# Mutating an antibody Fv against an AlpA family phage regulatory protein

The target was an AlpA family phage regulatory protein from Acidovorax: MNHSPAFEGTLINRKTVQELTHKCPASIHNALNAKGPYFDPDFPRPIKLGMGRGNYWIEEEVRVWLAKQVALSRQPLRKGGAHN

The starting Fv, numbered sequentially along each chain: VH: DVQLQESGPSLVKPSQTLSLTCSVTGDSITSDGWSWIRKFPGNRLEYMGYVSQFGGTYYNPSLKSRISITRDTSKNQYYLDLNSVTTEDTATYYCANDDLDYWGQGTLVTVSA VL: DIVLTQSPATLSVTPGNSVSLSCRASQSVGDELHWYQQKSHESPRLLIKYASERDSGIPSRFSGSGSGTDFTLSINSVETEDFGMYFCQQDYEDPETFGGGTKLEIK

A model of the two together, with the target as the first chain:
Amino acid sequence: MNHSPAFEGTLINRKTVQELTHKCPASIHNALNAKGPYFDPDFPRPIKLGMGRGNYWIEEEVRVWLAKQVALSRQPLRKGGAHN
Amino acid sequence: DVQLQESGPSLVKPSQTLSLTCSVTGDSITSDGWSWIRKFPGNRLEYMGYVSQFGGTYYNPSLKSRISITRDTSKNQYYLDLNSVTTEDTATYYCANDDLDYWGQGTLVTVSA
Amino acid sequence: DIVLTQSPATLSVTPGNSVSLSCRASQSVGDELHWYQQKSHESPRLLIKYASERDSGIPSRFSGSGSGTDFTLSINSVETEDFGMYFCQQDYEDPETFGGGTKLEIK
């Protein structure tokens, strides 16, 4: 065991990320693909746990990303501007 | 150390509901999602659906009106109900975790008059 | 649905020889393609995950390659315990789907 503070986040699998975000599997793949046109650098990166196929996300990170999407969606649109 | 075990009837009559139980030991069912898969005679595998860590469900559209997957966290079990079965539902049924790393032994269910 | 087409349907091999099994997807699945072995009266066993990664405890004679639509499982120097069914599986898009399988049998 390490002497640092223990990991305190909740781990969720891809299918749970799909449920929370309403993304299909392909949409999650595309959000993580740095070479693709749908790359989202803010989308949370998974943690790979060594055995089996398990890719996991920190639930709190996914929920923070969701809150950001809600906030961006509720901003007034401006011509030629980025959303903030 | 996760183990899965299917249980339920081996023979079901046409038009009845096929009901199976998967018992999970070695982990809590809330730590993962859980799937049902079936293997038809002739070795064709079909993914049937899952129940998520939060209790949400996904069903293969080929089965959407007939399938229900539920769970009971206090018993550490999840369930398959397949309504209105026909002889074409004869298959070996497997429970598995979401990522298909751990599988039950499978149970053959025959649908016959 | 993404269709996975496995070939050949049956592969007869003398132990000690090497074989390759093919899986072709009807559309790209990236690297979300996994290989399972199923012996008679057993449950499927994960061999290769994400096209090329051996699962823990899988012998090094098993290897996977490919991406997108064309994938290969290779078995170098087949042993008698390797005979059985081999399935590819994708989880890139719902519903998840399996290939039709390749039966590996003794020649």

Every structure and outcome here was predicted by computer, and none was tested experimentally.

## Heavy-chain Tyr50→Leu and light-chain Gln89→Arg

Incorporating heavy-chain Tyr50→Leu and light-chain Gln89→Arg was predicted to reduce affinity sharply. Tyr50 had rested against target Lys15, and Gln89 had hydrogen-bonded to target Arg53. This candidate could not be placed reliably. Putting one arginine beside another may have caused repulsion, but the two mutations were not separated.

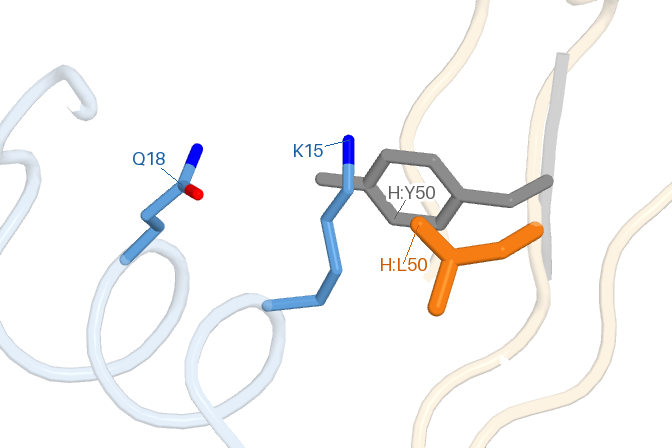
Heavy-chain Tyr50→Leu near target Lys15 and Gln18, with the old side chain gray, the new one orange and target residues blue. The close-ups each come from a single predicted structure, whose polar contacts are dashed; some don't hold up in repeat predictions, and the text doesn't count them.

## Heavy-chain Gln53→Ser and light-chain Tyr92→Phe

In silico, heavy-chain Gln53→Ser with light-chain Tyr92→Phe lowered affinity. Gln53 had hydrogen-bonded to target Thr16 and the Asn13 backbone, while Tyr92 lay against target Ala26 and His29. The new binding geometry was uncertain. Serine's shorter reach could have mattered, as could the missing tyrosine hydroxyl.

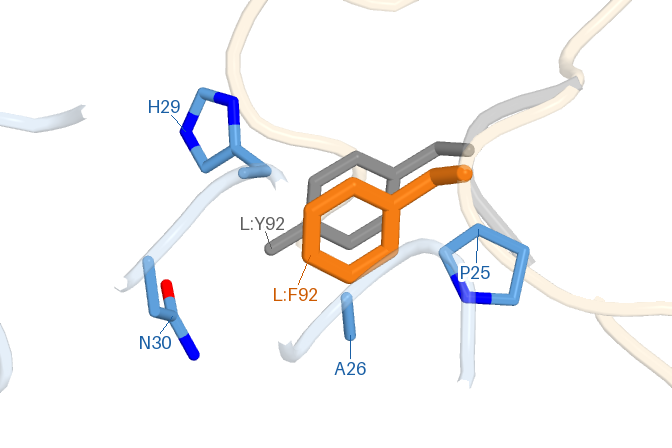
Light-chain Tyr92→Phe near target Pro25, Ala26, His29 and Asn30.

## Light-chain Asp55→Ile

Honestly, the light-chain Asp55→Ile mutant looked like a step backward in the predictions. The aspartate had hydrogen-bonded to the backbone of target Gly52. Isoleucine has no polar side-chain atoms to do that job, and it made no lasting contact. Losing that anchor probably loosened the fit.

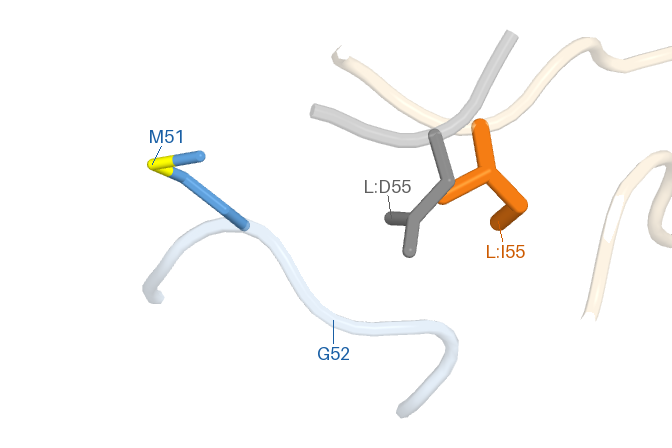
Light-chain Asp55→Ile near target Met51 and Gly52.

## Light-chain His34→Asp and Tyr92→Ile

Incorporating light-chain His34→Asp and Tyr92→Ile cut predicted affinity heavily. His34 had sat against target Arg53, and Tyr92 against target Ala26 and His29. You might expect an acid to suit an arginine, but no dependable arrangement emerged. Both mutations removed rings, perhaps sacrificing useful packing.

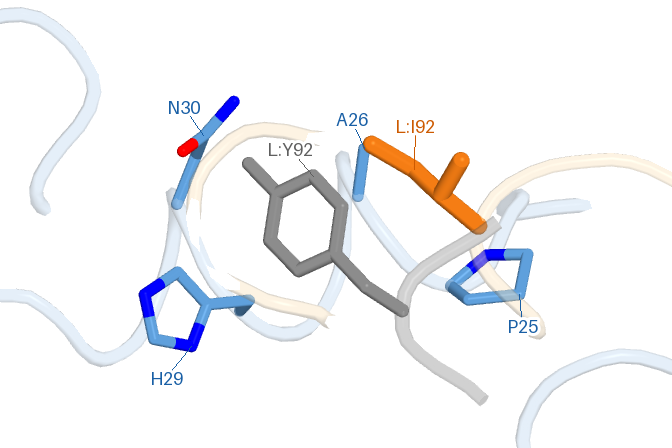
Light-chain Tyr92→Ile near target Pro25, Ala26, His29 and Asn30.

## Heavy-chain Phe54→Asn and light-chain Asp91→Trp

In silico, heavy-chain Phe54→Asn with light-chain Asp91→Trp lowered affinity a great deal. Phe54 had covered target Thr16, Glu19, Leu20 and Glu59, and Asp91 had formed salt bridges with target Arg14 and Arg53. The complex was left poorly defined. Either a polar group beside the leucine or a bulky ring among the arginines could have been responsible.

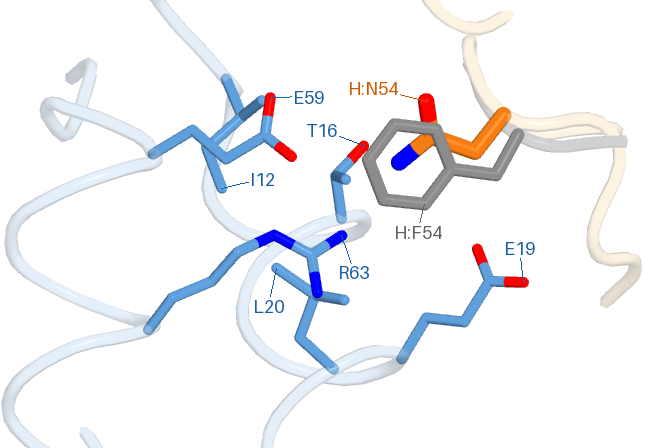
Heavy-chain Phe54→Asn, overlaid on the earlier design's pose, near target Ile12, Thr16, Glu19, Leu20, Glu59 and Arg63.

## Heavy-chain Gly56→Arg and light-chain Lys49→Gln

The candidate with heavy-chain Gly56→Arg and light-chain Lys49→Gln looked like a step backward in predicted binding. Gly56 had only grazed target Glu19. Lys49 had lain along target Gly52 and Arg53, hydrogen-bonding to the glycine's backbone. The new placement was too doubtful to explain the loss, and the starting Fv remained the best design so far.

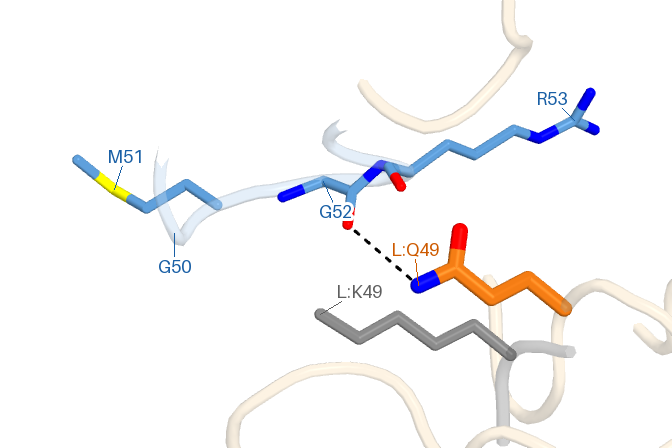
Light-chain Lys49→Gln near target Gly50, Met51, Gly52 and Arg53.

## Heavy-chain Asp101→Leu

Incorporating heavy-chain Asp101→Leu left predicted affinity about where it was. The aspartate had touched target Gly52 and hydrogen-bonded to the Arg53 backbone. Leucine gave up that bond but reached target Met51, so hydrophobic contact may have paid for the polar loss. It was not kept.

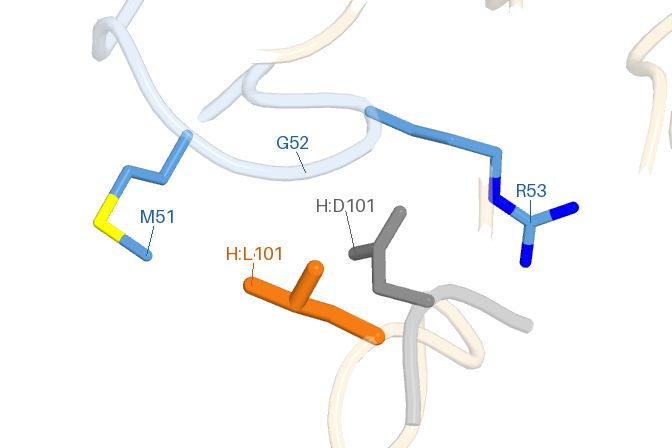
Heavy-chain Asp101→Leu near target Met51, Gly52 and Arg53.

## Light-chain Gln89→Ile and Asp91→Gly

In silico, light-chain Gln89→Ile with Asp91→Gly hardly altered affinity. Position 89 lost its hydrogen bond to target Arg53, and position 91 lost its salt bridges, retaining a backbone bond to target Arg14. So why no penalty? Light-chain His34 and Glu96 picked up polar contacts with Arg53, which may have compensated. Neither mutation was carried forward.

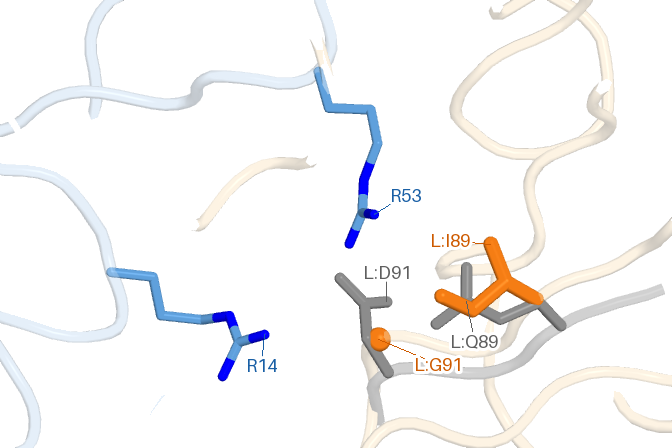
Light-chain Asp91→Gly and Gln89→Ile near target Arg14 and Arg53.

## Light-chain Tyr50→Thr and Asp94→Met

Honestly, the light-chain Tyr50→Thr and Asp94→Met mutant looked like a big step backward computationally. This tyrosine had lain against target Arg53 and hydrogen-bonded to its backbone and to target Asn55, while Asp94 touched target Pro25. No trustworthy complex emerged. Threonine was probably too short to replace the tyrosine, though methionine may have contributed.

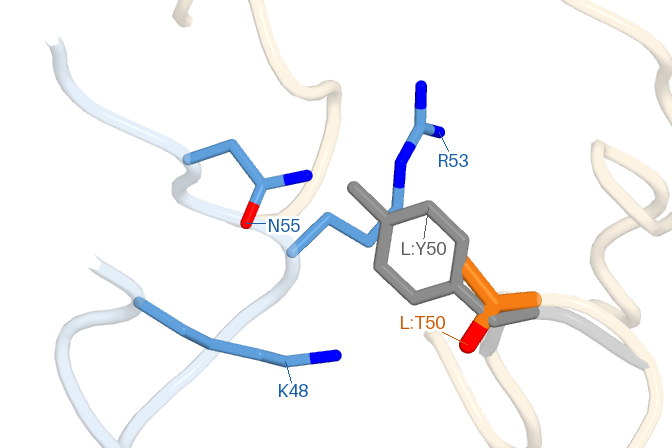
Light-chain Tyr50→Thr, overlaid on the earlier design's pose, near target Lys48, Arg53 and Asn55.

## Heavy-chain Asp98→Asn and Asp99→Glu

Incorporating heavy-chain Asp98→Asn and Asp99→Glu boosted predicted affinity. Asn98 stayed against target Lys15 but lost the aspartate's salt bridge there. Glu99 kept its contacts with target Arg53, touched Gly54 and hydrogen-bonded to Asn13. The longer side chain may have helped span these two stretches of the target, although neither mutation was tried alone. This candidate became the best design so far.

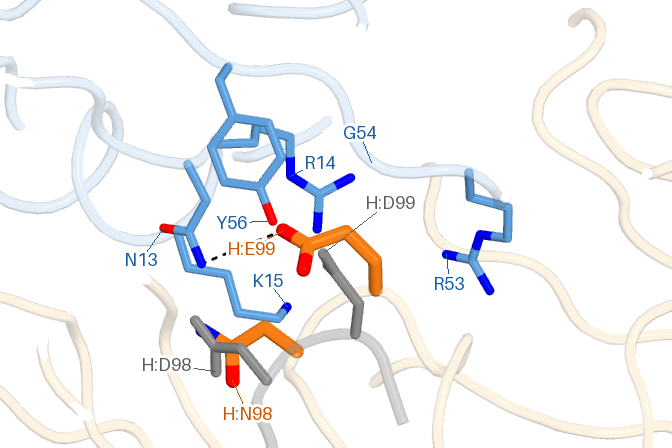
Heavy-chain Asp99→Glu and Asp98→Asn near target Asn13, Arg14, Lys15, Arg53, Gly54 and Tyr56.

## Heavy-chain Phe54→Leu and light-chain Gly30→Ala

In silico, heavy-chain Phe54→Leu with light-chain Gly30→Ala raised affinity further. Leucine let go of target Ile12 and Glu59 but still covered Thr16, Glu19 and Leu20, suggesting that a smaller hydrophobe sufficed. Alanine's methyl group met target His29, where glycine had made no stable contact. Either could have supplied the gain, and both were carried forward.

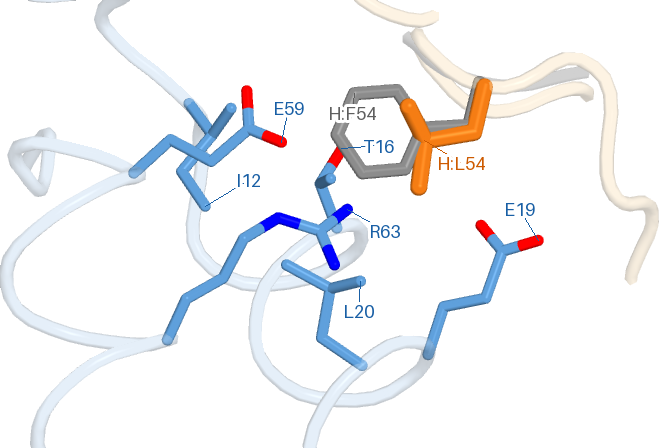
Heavy-chain Phe54→Leu near target Ile12, Thr16, Glu19, Leu20, Glu59 and Arg63.

## Heavy-chain Ser52→Thr

Honestly, the heavy-chain Ser52→Thr mutant looked like an improvement in modelled binding. Threonine preserved serine's hydrogen bond to target Glu19 and also nestled against Lys15, Thr16 and Glu19. Nearby, the heavy-chain Gly56 backbone gained a bond to that same glutamate. The extra methyl group apparently filled a small gap along the helix, and this became the best design so far.

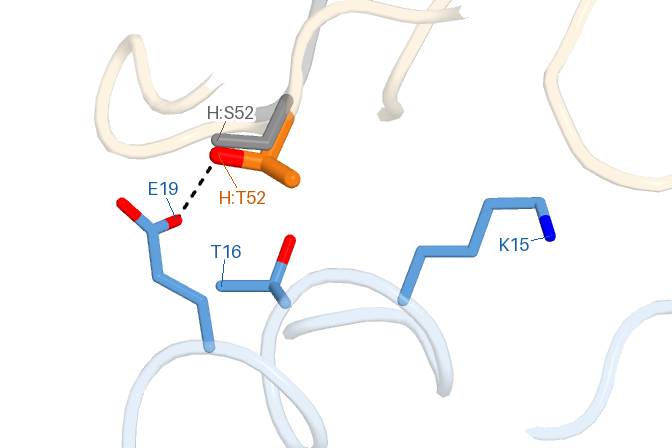
Heavy-chain Ser52→Thr near target Lys15, Thr16 and Glu19.

## Heavy-chain Tyr50→Trp and light-chain Ser56→Leu

Incorporating heavy-chain Tyr50→Trp and light-chain Ser56→Leu did not appreciably alter predicted affinity. Tryptophan leaned on target Lys15 as tyrosine had, and leucine touched target Met51 as serine had. The larger side chains found no new partners, and neither was kept.

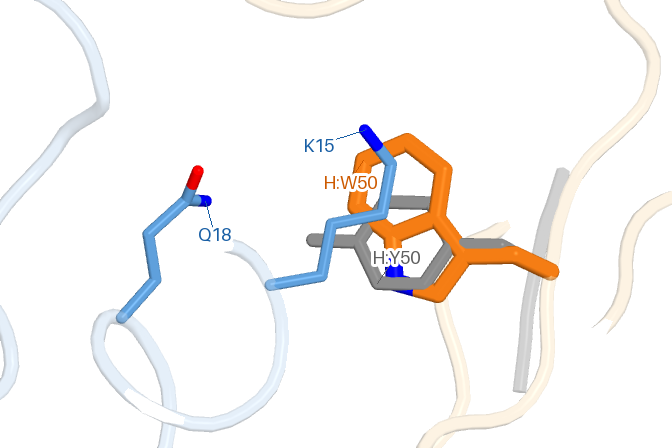
Heavy-chain Tyr50→Trp near target Lys15 and Gln18.

## Heavy-chain Tyr50→Phe

In silico, heavy-chain Tyr50→Phe made little difference to affinity. The ring still met target Lys15, so the hydroxyl seemed dispensable. The best design so far kept its tyrosine.

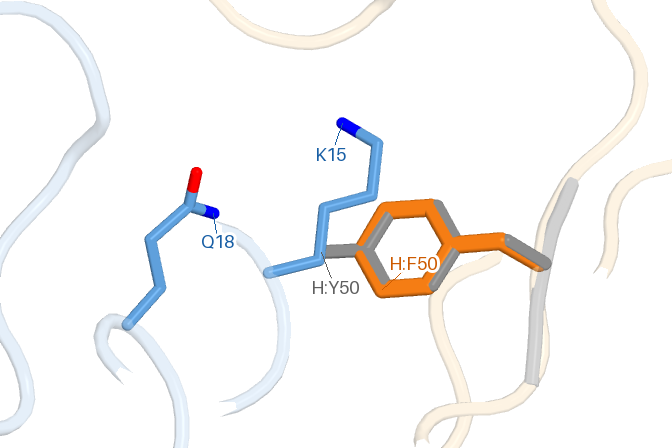
Heavy-chain Tyr50→Phe near target Lys15 and Gln18.

## Heavy-chain Asp32→Val and light-chain Asp91→Asn

The heavy-chain Asp32→Val and light-chain Asp91→Asn mutant looked like a step backward in predicted affinity. Valine lost the aspartate's hydrogen bonds to target Asn13 and Tyr56. Asn91 kept the backbone bond to target Arg14 but neither salt bridge. Remember that glycine at 91 had been tolerated in an earlier pair, so position 32 or the lack of compensating contacts may have mattered here.

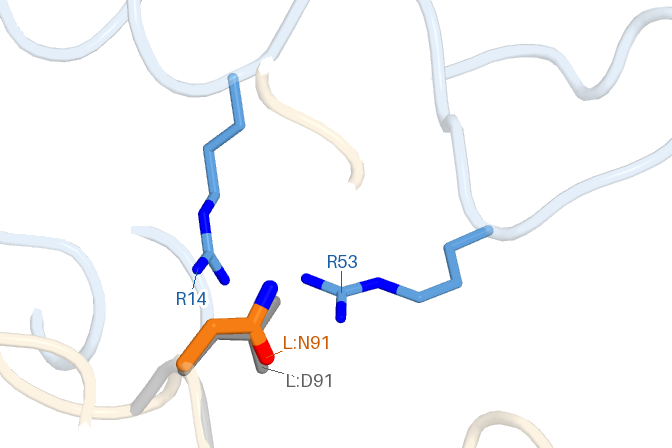
Light-chain Asp91→Asn near target Arg14 and Arg53.

## Heavy-chain Tyr50→Asp

Incorporating heavy-chain Tyr50→Asp left predicted affinity essentially unchanged, and it was not kept. Aspartate stayed against target Lys15 and added a salt bridge, perhaps offset by the cost of shedding water. This position seemed permissive, which made light-chain Gln89→Arg the likelier culprit in the first candidate.

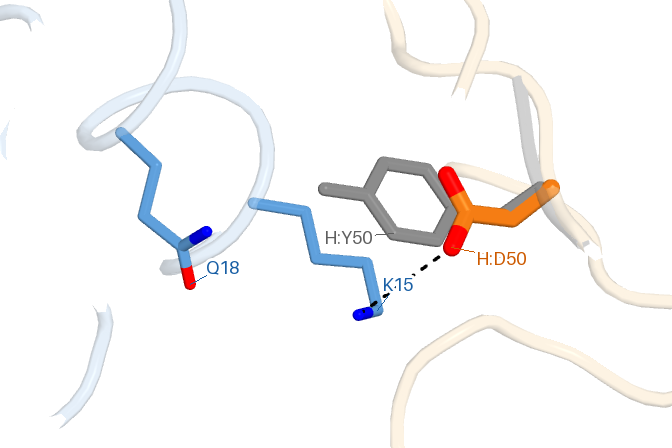
Heavy-chain Tyr50→Asp near target Lys15 and Gln18.

## Heavy-chain Thr52→Trp and light-chain Tyr92→Leu

In silico, heavy-chain Thr52→Trp with light-chain Tyr92→Leu lowered affinity severely. Tryptophan reached target Leu20 and hydrogen-bonded to Thr16, but lost the Lys15 contact and the bond to Glu19. Leu92 retained the tyrosine's contacts with target Ala26 and His29. That pointed toward an oversized residue at 52, although every candidate that replaced Tyr92 had fared worse.

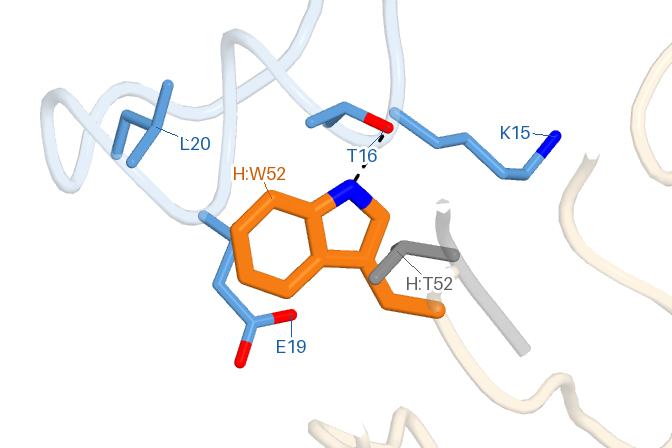
Heavy-chain Thr52→Trp near target Lys15, Thr16, Glu19 and Leu20.

## What the predictions favored

The best design overall carried heavy-chain Ser52→Thr, Phe54→Leu, Asp98→Asn and Asp99→Glu, plus light-chain Gly30→Ala. It was predicted to bind far better than the starting Fv, with a confidently modelled interface.

Its sequence was: VH: DVQLQESGPSLVKPSQTLSLTCSVTGDSITSDGWSWIRKFPGNRLEYMGYVTQLGGTYYNPSLKSRISITRDTSKNQYYLDLNSVTTEDTATYYCANNELDYWGQGTLVTVSA VL: DIVLTQSPATLSVTPGNSVSLSCRASQSVADELHWYQQKSHESPRLLIKYASERDSGIPSRFSGSGSGTDFTLSINSVETEDFGMYFCQQDYEDPETFGGGTKLEIK

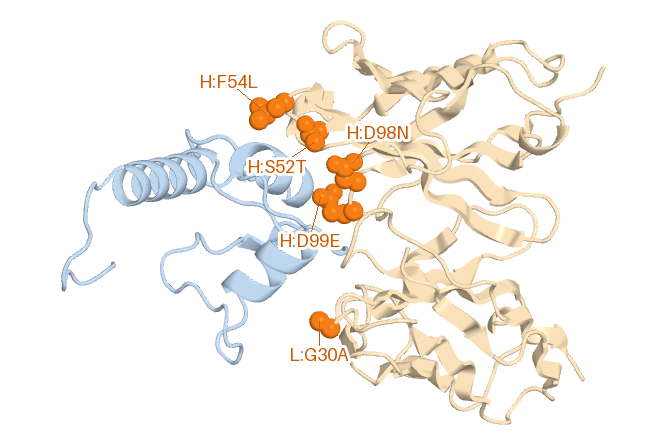
The whole final complex, with the target pale blue, the binder pale orange and side chains that differ from the start as orange spheres.

So what did this target want? Around its Gly52–Arg53 loop, the predictions favored an aromatic and polar cradle: light-chain His34, Tyr36, Lys49, Tyr50 and Gln89, with Asp55 bonding to the target backbone. Acids at light-chain 32, 91, 94 and 96 complemented target Arg14 and Lys15, though not every salt bridge appeared essential.

Target Asn13 was best served by hydrogen-bonding partners at heavy-chain Asp32, Gln53, Asn98 and Glu99. Along the target's Lys15–Leu20 helix, the predictions favored a compact hydroxyl-bearing threonine at heavy-chain 52 and a hydrophobe at 54. Near target Ala26 and His29, they favored light-chain Tyr92 and Ala30. Heavy-chain 50 and 101 left room for variation.

The clearest thing to avoid was a hydrophobe in place of light-chain Asp55. With less certainty, because those mutations came in pairs, the predictions also argued against extra positive charge beside target Arg53, tryptophan at heavy-chain 52 or light-chain 91, and replacing light-chain Tyr50 or Tyr92.